# Exploring a nanobody interface with a carrier domain-containing protein

Our target was a carrier domain-containing protein from Pseudomonadota.

Target sequence: MNKQEFLNALEEILELDENTLKGDEVLMDIEQWDSLAFLSIIAMADEHFDIVIQGDKLEEINTVGDLVGLVEEHLAA

Starting nanobody, with both chains numbered sequentially: QVQLVESGGGLVQAGGSLRLSCAASGRTDSLKFMGWFRQAPGKEREIVGAISWSGGLTYYADSVRGRVTISRDYAQNTVYLQMNSLKPEDTAVYYCAAAEEFSAGKRYEPSFYDYWGQGTQVTVSS

This is the structural model for those sequences.
């Protein structure tokens, strides 16, 4: 899974139109940034990257770019 | 269950400052989010600001922009609302509220919150 594919999966989870996310978006401004989204993101990261994202970490980050940063070393080129 | 108790309300002159406290007790480890709301006579209850229970993310309504600060004392399980430059239109009953779920989109909605305090009156005279 490359960076753009990751962003597209986030858009689906967050109920956003395709190609909306660029990275500088404030997560607290995204309506669907909530506990249900966190479960989906955690499941996606486990499935595609074999990593465990802590739910508490998702509550602390500020931007979409911060979220990409949690998985950045696992993204395909 | 969680109990919330507000304190610190009172009468203050316009331009003054006031700090409200919200003490949480009970099963506070289940909380994800806290909000401060206010309700003036004849108006709907409205958000003033909110903070994640971890304390990392805060939000403030435009009507209080630059005049309020929410903070948390982790040792005391207490959330504060510091209000400065108070105006007569800030006159209201102020409520703290807590939720067991995290939601960016629902933080403005009173129905999102599971626990409520009794309210504390703030009166700002001209």
């Amino acid at each position: 899974m490359n960076k753009q594919e990751f962003l597209n999966a986030l858009e689906e989870i967050l109920e956003l139109d395709e190609n909306t996310l660029k990275g500088d978006e404030v997560l607290m401004d995204i309506e669907q940034w909530d506990s249900l989204a966190f479960l989906s993101i955690i499941a996606m990261a486990d499935e595609h990257f074999d990593i465990v994202i802590q739910g508490d970490k998702l509550e602390e980050i500020n931007t979409v770019g911060d979220l990409v940063g949690l998985v950045e070393e696992h993204l395909a080129a | 269950q969680v109990q919330l108790v507000e304190s610190g309300g009172g009468l203050v002159q316009a331009g003054g400052s006031l700090r409200l406290s919200c003490a949480a007790s009970g099963r506070t480890d289940s909380l994800k989010f806290m909000g401060w709301f206010r309700q003036a006579p004849g108006k709907e209850r409205e958000i003033v600001g909110a903070i994640s229970w971890s304390g990392g993310l805060t939000y403030y309504a435009d009507s209080v922009r630059g005049r309020v600060t929410i903070s948390r004392d982790y040792a005391q399980n207490t959330v504060y609302l510091q209000m400065n430059s108070l105006k007569p239109e800030d006159t209201a009953v102020y409520y703290c509220a807590a939720a067991e779920e995290f939601s960016a989109g629902k933080r403005y909605e009173p129905s999102f919150y599971d626990y409520w305090g009794q309210g504390t009156q703030v009166t700002v005279s001209s």

Nothing here was measured at the bench; every structure and effect came from computational prediction.

## 1. Positions 52 and 109

We began with two nanobody mutations, serine 52 to valine in CDR2 and glutamate 109 to leucine in CDR3, and predicted binding was stronger. Ser52 had made no lasting contact, whereas valine grazed the target's Met28 and Glu59. Position 109 made no lasting contact either way, and the binder's Leu57 stopped resting against Met28. Extra nonpolar surface near methionine may have helped, as may shedding a negative charge against an acidic target. This mutant became the working design.

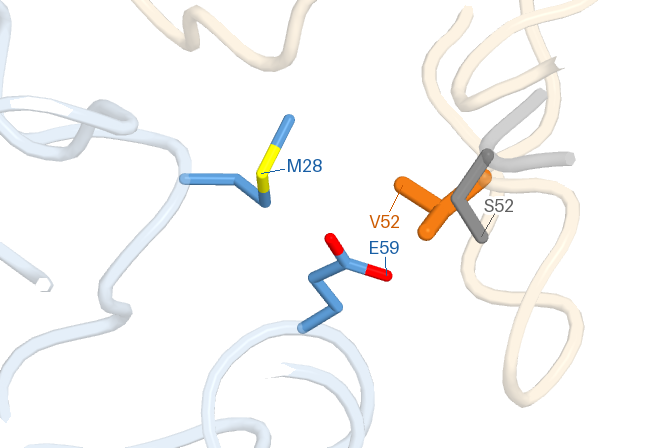
Serine 52 to valine beside target Met28 and Glu59, with the old side chain gray, the new one orange and target residues blue. Each close-up shows one of several predicted models, with close polar atoms joined by dashes; some don't hold up in repeat predictions, and the text doesn't count them.

## 2. Positions 52 and 104

Changing valine 52 to serine and alanine 104 to glycine was expected to reduce affinity sharply. The model could not place this mutant reliably. In CDR3, Ala104 had nestled against the target's Met28 and Trp33, with a backbone hydrogen bond to the latter. Glycine removed its methyl group and may have loosened the loop, though the reversal at 52 could also have mattered.

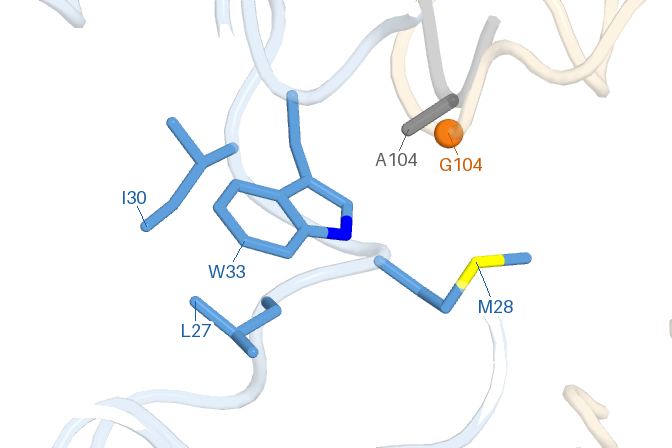
Alanine 104 to glycine, with target Leu27, Met28, Ile30 and Trp33.

## 3. Positions 57 and 105

With leucine 57 to isoleucine and glycine 105 to glutamate, predicted binding was much weaker. No dependable complex emerged. In CDR2, Leu57 had only skimmed target residues 59 to 61, but Gly105 in CDR3 had formed a backbone hydrogen bond with the target's Glu31. Putting one acid beside another was the likelier problem.

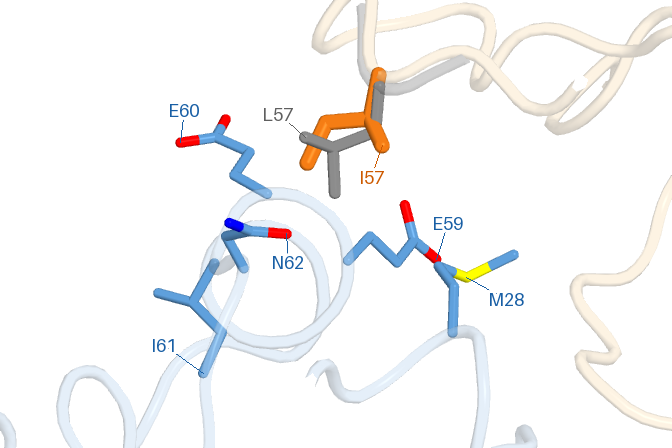
Leucine 57 to isoleucine, overlaid on the earlier pose near target Glu59, Glu60 and Ile61.

## 4. Positions 54 and 105

Next came serine 54 to arginine and glycine 105 to threonine, which were expected to reduce affinity greatly. Ser54, in CDR2, had hydrogen-bonded to the target's Glu60. Arginine might seem a natural partner for that acid, yet the mutant found no convincing pose. Its length, or threonine's branching where glycine had been, may have spoiled the fit.

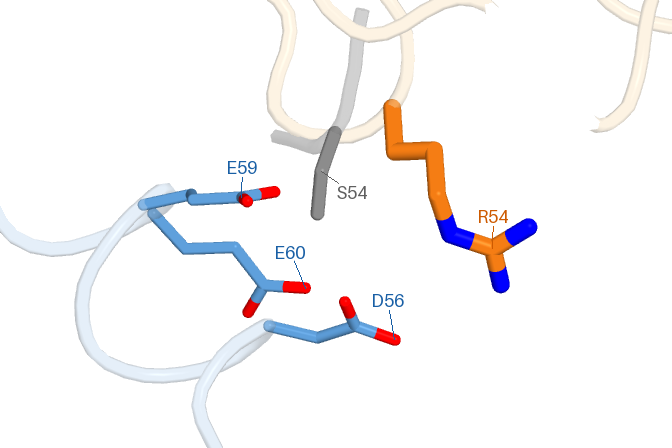
Serine 54 to arginine, overlaid on the earlier pose near target Asp56, Glu59 and Glu60.

## 5. Positions 103 and 105

For serine 103 to leucine with glycine 105 to lysine, predicted binding was far weaker. Ser103, in CDR3, had brushed the target's Trp33 and Asp34, while leucine held no contact. Lys105 gave up the backbone bond to Glu31, bonded to the backbone of target Met28 and Asp29, and lay along residues 29 to 31. The binder's Arg107 gained a salt bridge to target Asp29, but Phe102 and Ala104 lost their backbone-to-backbone bonds with target Ser35 and Trp33. The new contacts apparently could not replace that pairing.

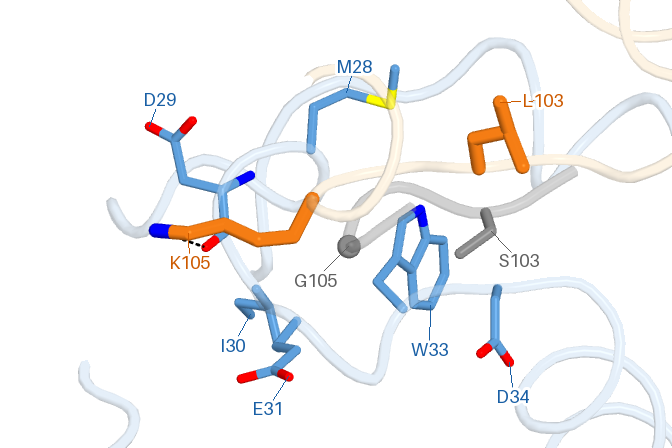
Glycine 105 to lysine and serine 103 to leucine, with target Met28, Asp29, Glu31, Trp33 and Asp34.

## 6. Positions 102 and 107

A large drop in predicted affinity followed phenylalanine 102 to tyrosine and arginine 107 to valine, both in CDR3. The pose became uncertain. Phe102 had sat among the target's Met28, Trp33, Asp34, Phe38 and Glu59, its backbone bonded to Ser35. Arg107 had lain against Met28 and hydrogen-bonded to its backbone. Tyrosine's hydroxyl may have been awkward in that largely nonpolar site, and valine's side chain could not supply arginine's bond.

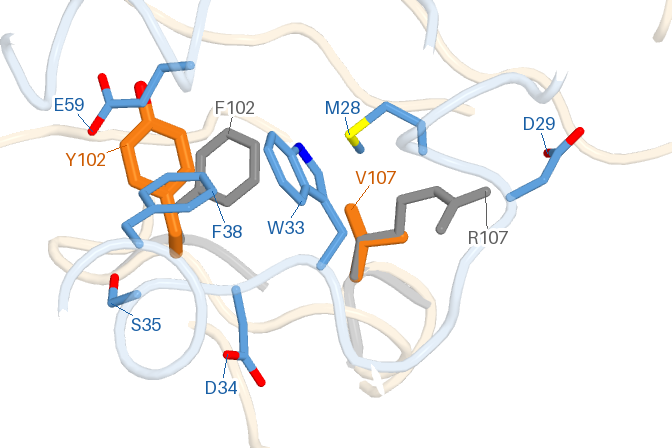
Phenylalanine 102 to tyrosine and arginine 107 to valine, overlaid on the earlier pose near target Met28, Trp33 and Phe38.

## 7. Positions 55 and 102

Glycine 55 to lysine and phenylalanine 102 to isoleucine also left predicted binding much weaker, with no trustworthy pose. Gly55, in CDR2, had only grazed the target's Glu60, so suspicion fell on position 102. Isoleucine kept the hydrophobic character but lacked a flat ring to set against the target's aromatics.

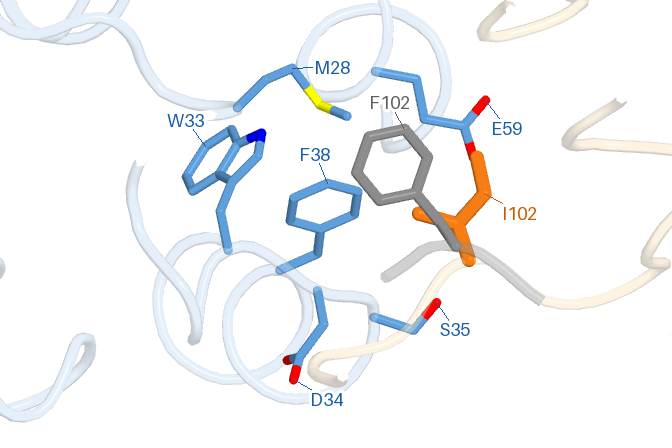
Phenylalanine 102 to isoleucine, overlaid on the earlier pose near target Met28, Trp33 and Phe38.

## 8. Positions 104 and 105

Pairing alanine 104 to glycine with glycine 105 to serine was expected to reduce affinity severely. Gly104 kept the backbone bond to the target's Trp33 but lost the packing against it and Met28. Ser105 leaned on target Glu31 and bonded to its backbone, while the binder's Phe102 lost a bond to target Ser35. New links from Ser54 to target Glu59 and from Arg107 to target Asp29 did not seem to compensate.

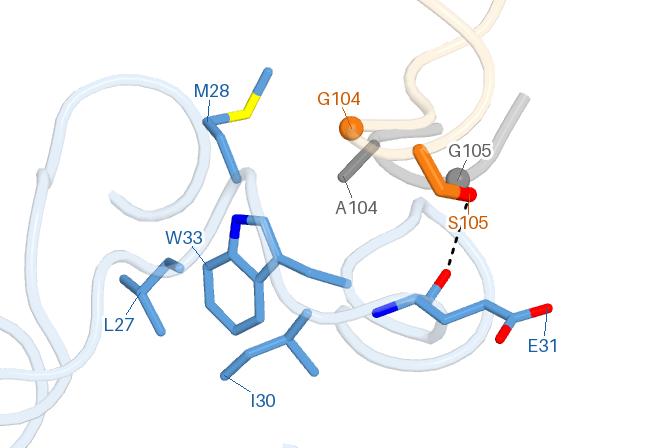
Alanine 104 to glycine and glycine 105 to serine, with target Met28, Glu31 and Trp33.

## 9. Positions 102 and 105

When phenylalanine 102 to isoleucine joined glycine 105 to glutamate, predicted binding was far weaker. The nanobody docked differently, with Ile102 against the target's Ala43 and Asp46 and Glu105 holding no contact. Together, these mutations seemed incompatible with the original fit.

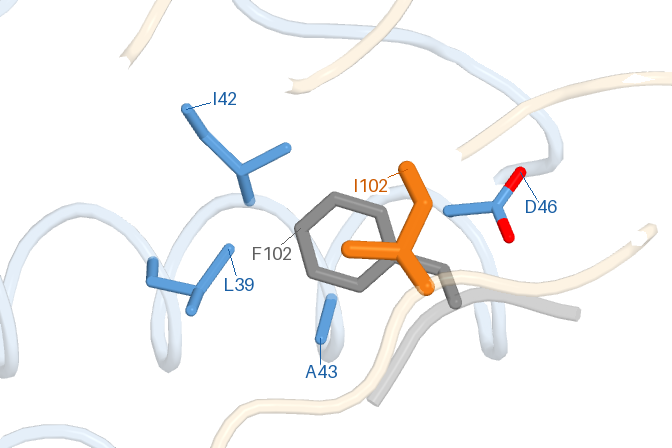
Phenylalanine 102 to isoleucine near target Ala43 and Asp46, with the old binder overlaid on the new pose.

## 10. Positions 54 and 104

Serine 54 to tyrosine and alanine 104 to isoleucine weakened predicted binding greatly, leaving no reliable pose. Tyrosine may have been too large to keep serine's bond to target Glu60, and isoleucine may have crowded target Met28 and Trp33.

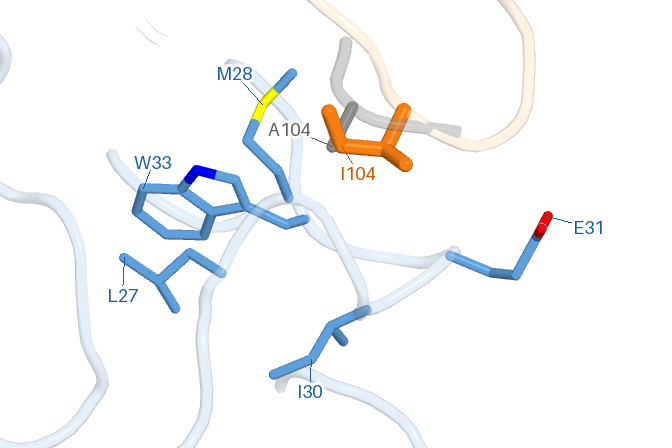
Alanine 104 to isoleucine, with target Met28, Ile30 and Trp33.

## 11. Positions 33 and 105

With phenylalanine 33 to isoleucine and glycine 105 to serine, predicted binding was essentially unchanged, and we kept the working design. In CDR1, Ile33 lost the ring's contact with the target's Met28, while Ser105 again rested on target Glu31 and bonded to its backbone. Either both mutations were mild or they offset each other. Serine's acceptability here pointed toward the missing Ala104 methyl in mutant 8.

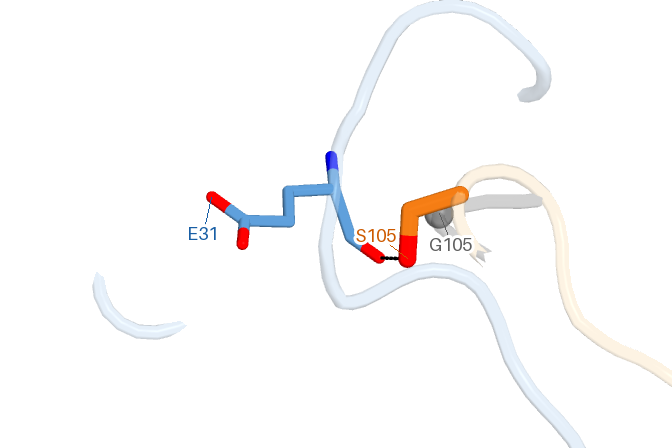
Glycine 105 to serine beside target Glu31.

## 12. Positions 32 and 33

Two CDR1 mutations, lysine 32 to histidine and phenylalanine 33 to leucine, were expected to reduce affinity steeply. Lys32 had formed a salt bridge with the target's Glu59, whereas the shorter, mostly neutral histidine only brushed target Leu58. Leu33 lost contact with target Met28, and Arg107 no longer packed there. Since mutant 11 had tolerated losing the ring, the salt bridge looked like the greater cost.

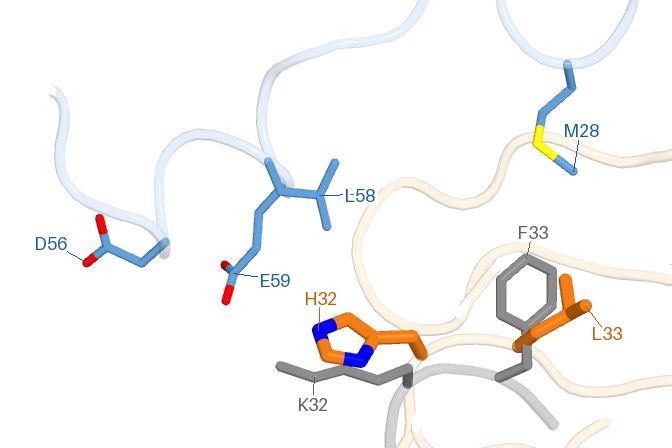
Lysine 32 to histidine and phenylalanine 33 to leucine, with target Met28, Asp56, Leu58 and Glu59.

## 13. Positions 103 and 104

Predicted binding was much weaker after serine 103 to leucine and alanine 104 to tyrosine. The model settled on no credible complex. Both small residues had lain close to the target's Trp33, so the added bulk plausibly kept the two backbones apart.

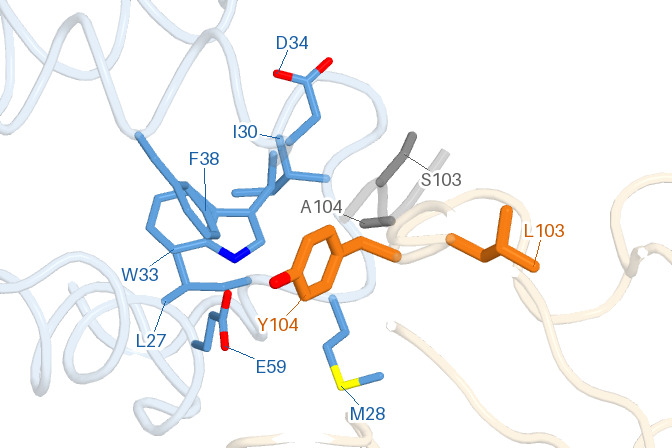
Alanine 104 to tyrosine and serine 103 to leucine, with target Met28, Trp33 and Asp34.

## 14. Positions 104 and 105

We then saw alanine 104 to glycine with glycine 105 to alanine, and predicted binding was weaker. Gly104 again kept its backbone bond to target Trp33 but lost its packing. Ala105 touched target Glu31 without the hydrogen bond, Phe102 lost a bond to target Ser35, and Arg107 gained the salt bridge to target Asp29. The contacts did not explain why this loss was milder than in mutant 8.

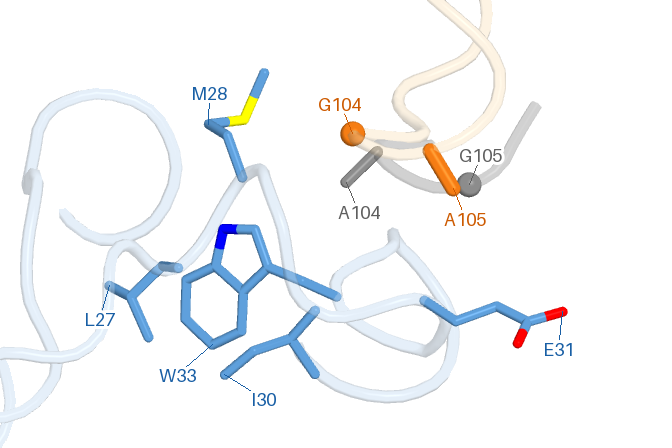
Alanine 104 to glycine and glycine 105 to alanine, with target Met28, Glu31 and Trp33.

## 15. Positions 102 and 105

Phenylalanine 102 to isoleucine with glycine 105 to serine was expected to reduce affinity drastically, and gave no dependable pose. Ser105 had been tolerated in mutant 11, whereas every Ile102 mutant had lost the original docking. That suggested the ring's fit against target Trp33 and Phe38 was central.

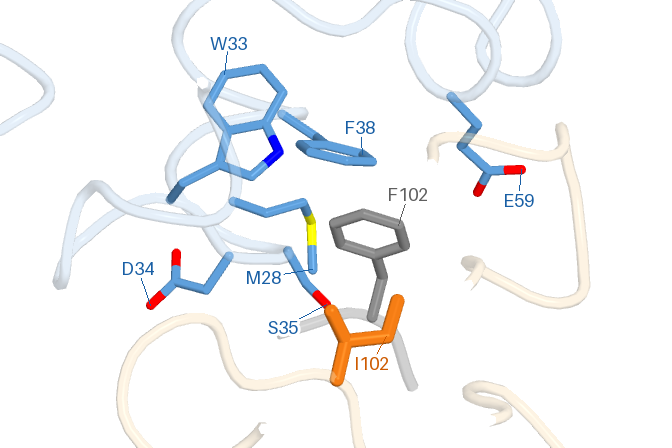
Phenylalanine 102 to isoleucine, with target Met28, Trp33 and Phe38.

## 16. Positions 33 and 103

For phenylalanine 33 to asparagine and serine 103 to tyrosine, predicted binding was far weaker. The nanobody could not be placed with confidence. Polar asparagine was probably a poor neighbour for the target's Met28, and tyrosine may not have fitted beside target Trp33 and Asp34.

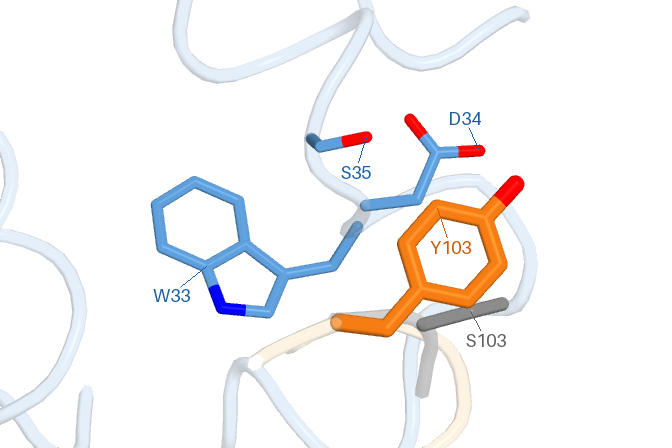
Serine 103 to tyrosine, with target Trp33, Asp34 and Ser35.

## 17. Positions 57 and 101

Leucine 57 to valine and glutamate 101 to aspartate were expected to enhance affinity. In CDR3, Glu101 had made no lasting contact, but aspartate hydrogen-bonded to the target's Ser35, while neighbouring Phe102 gave up one of its bonds to that serine. Val57 lost leucine's glancing contacts, and the binder's Thr58 came to rest on target Met28. The shorter side chains may have allowed a closer fit, though their contributions could not be separated. This became the working design.

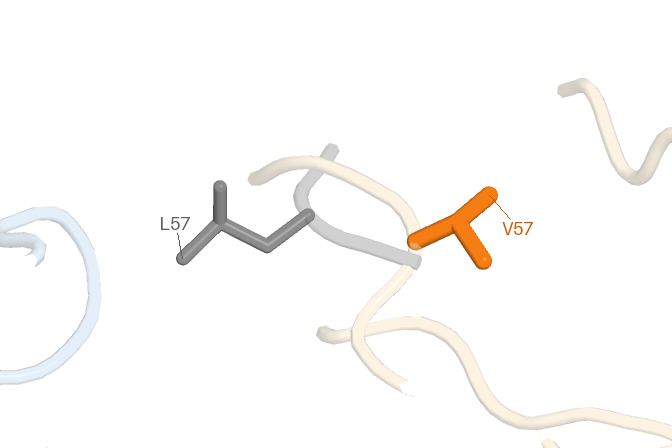
Leucine 57 to valine, with the old binder overlaid on the new pose and no target residue near enough to draw.

## 18. Positions 33 and 104

With phenylalanine 33 to arginine and alanine 104 to leucine, predicted binding was much weaker and the pose unreliable. Arginine replaced a nonpolar partner of target Met28 with a charge, and leucine probably overfilled alanine's space beside target Trp33.

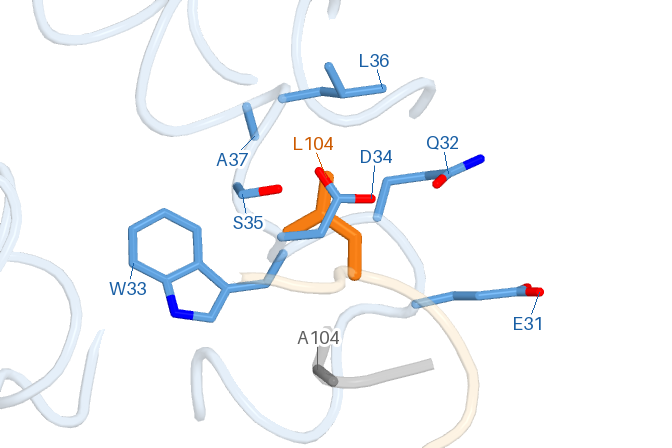
Alanine 104 to leucine, overlaid on the earlier pose near target Glu31, Trp33 and Asp34.

## What the predictions favored

The best design was mutant 17, carrying Val52, Val57, Asp101 and Leu109. Its predicted binding was far stronger than at the start, although its modelled interface was only moderately confident.

Final sequence: QVQLVESGGGLVQAGGSLRLSCAASGRTDSLKFMGWFRQAPGKEREIVGAIVWSGGVTYYADSVRGRVTISRDYAQNTVYLQMNSLKPEDTAVYYCAAAEDFSAGKRYLPSFYDYWGQGTQVTVSS

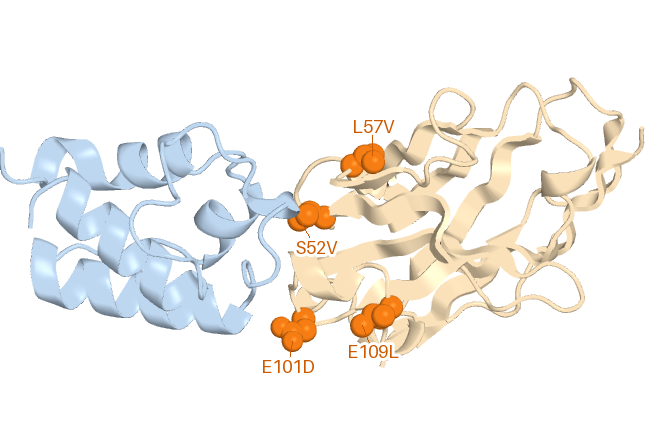
The final complex, with the target pale blue, the binder pale orange and the changed side chains as orange spheres.

The predictions favored a compact CDR3 against the target's helical Met28 and the loop holding Glu31 and Trp33. That meant phenylalanine at binder position 102, reaching target Phe38, then small residues: serine at 103, alanine at 104, and glycine or perhaps serine at 105. This stretch paired its backbone with target Ser35, Trp33 and Glu31.

Around that core, the best model used Asp101 to bond with target Ser35, and Phe33, Thr58 and Arg107 to cover target Met28. Lys32 supplied a positive charge for target Asp56 and Glu59.

Because mutations came in pairs, individual preferences remained inferences. Still, the predictions argued against replacing Phe102 or Lys32, adding bulk at 54, 103 or 104, trimming 104 to glycine, making 33 polar, or putting a charged or branched side chain at 105.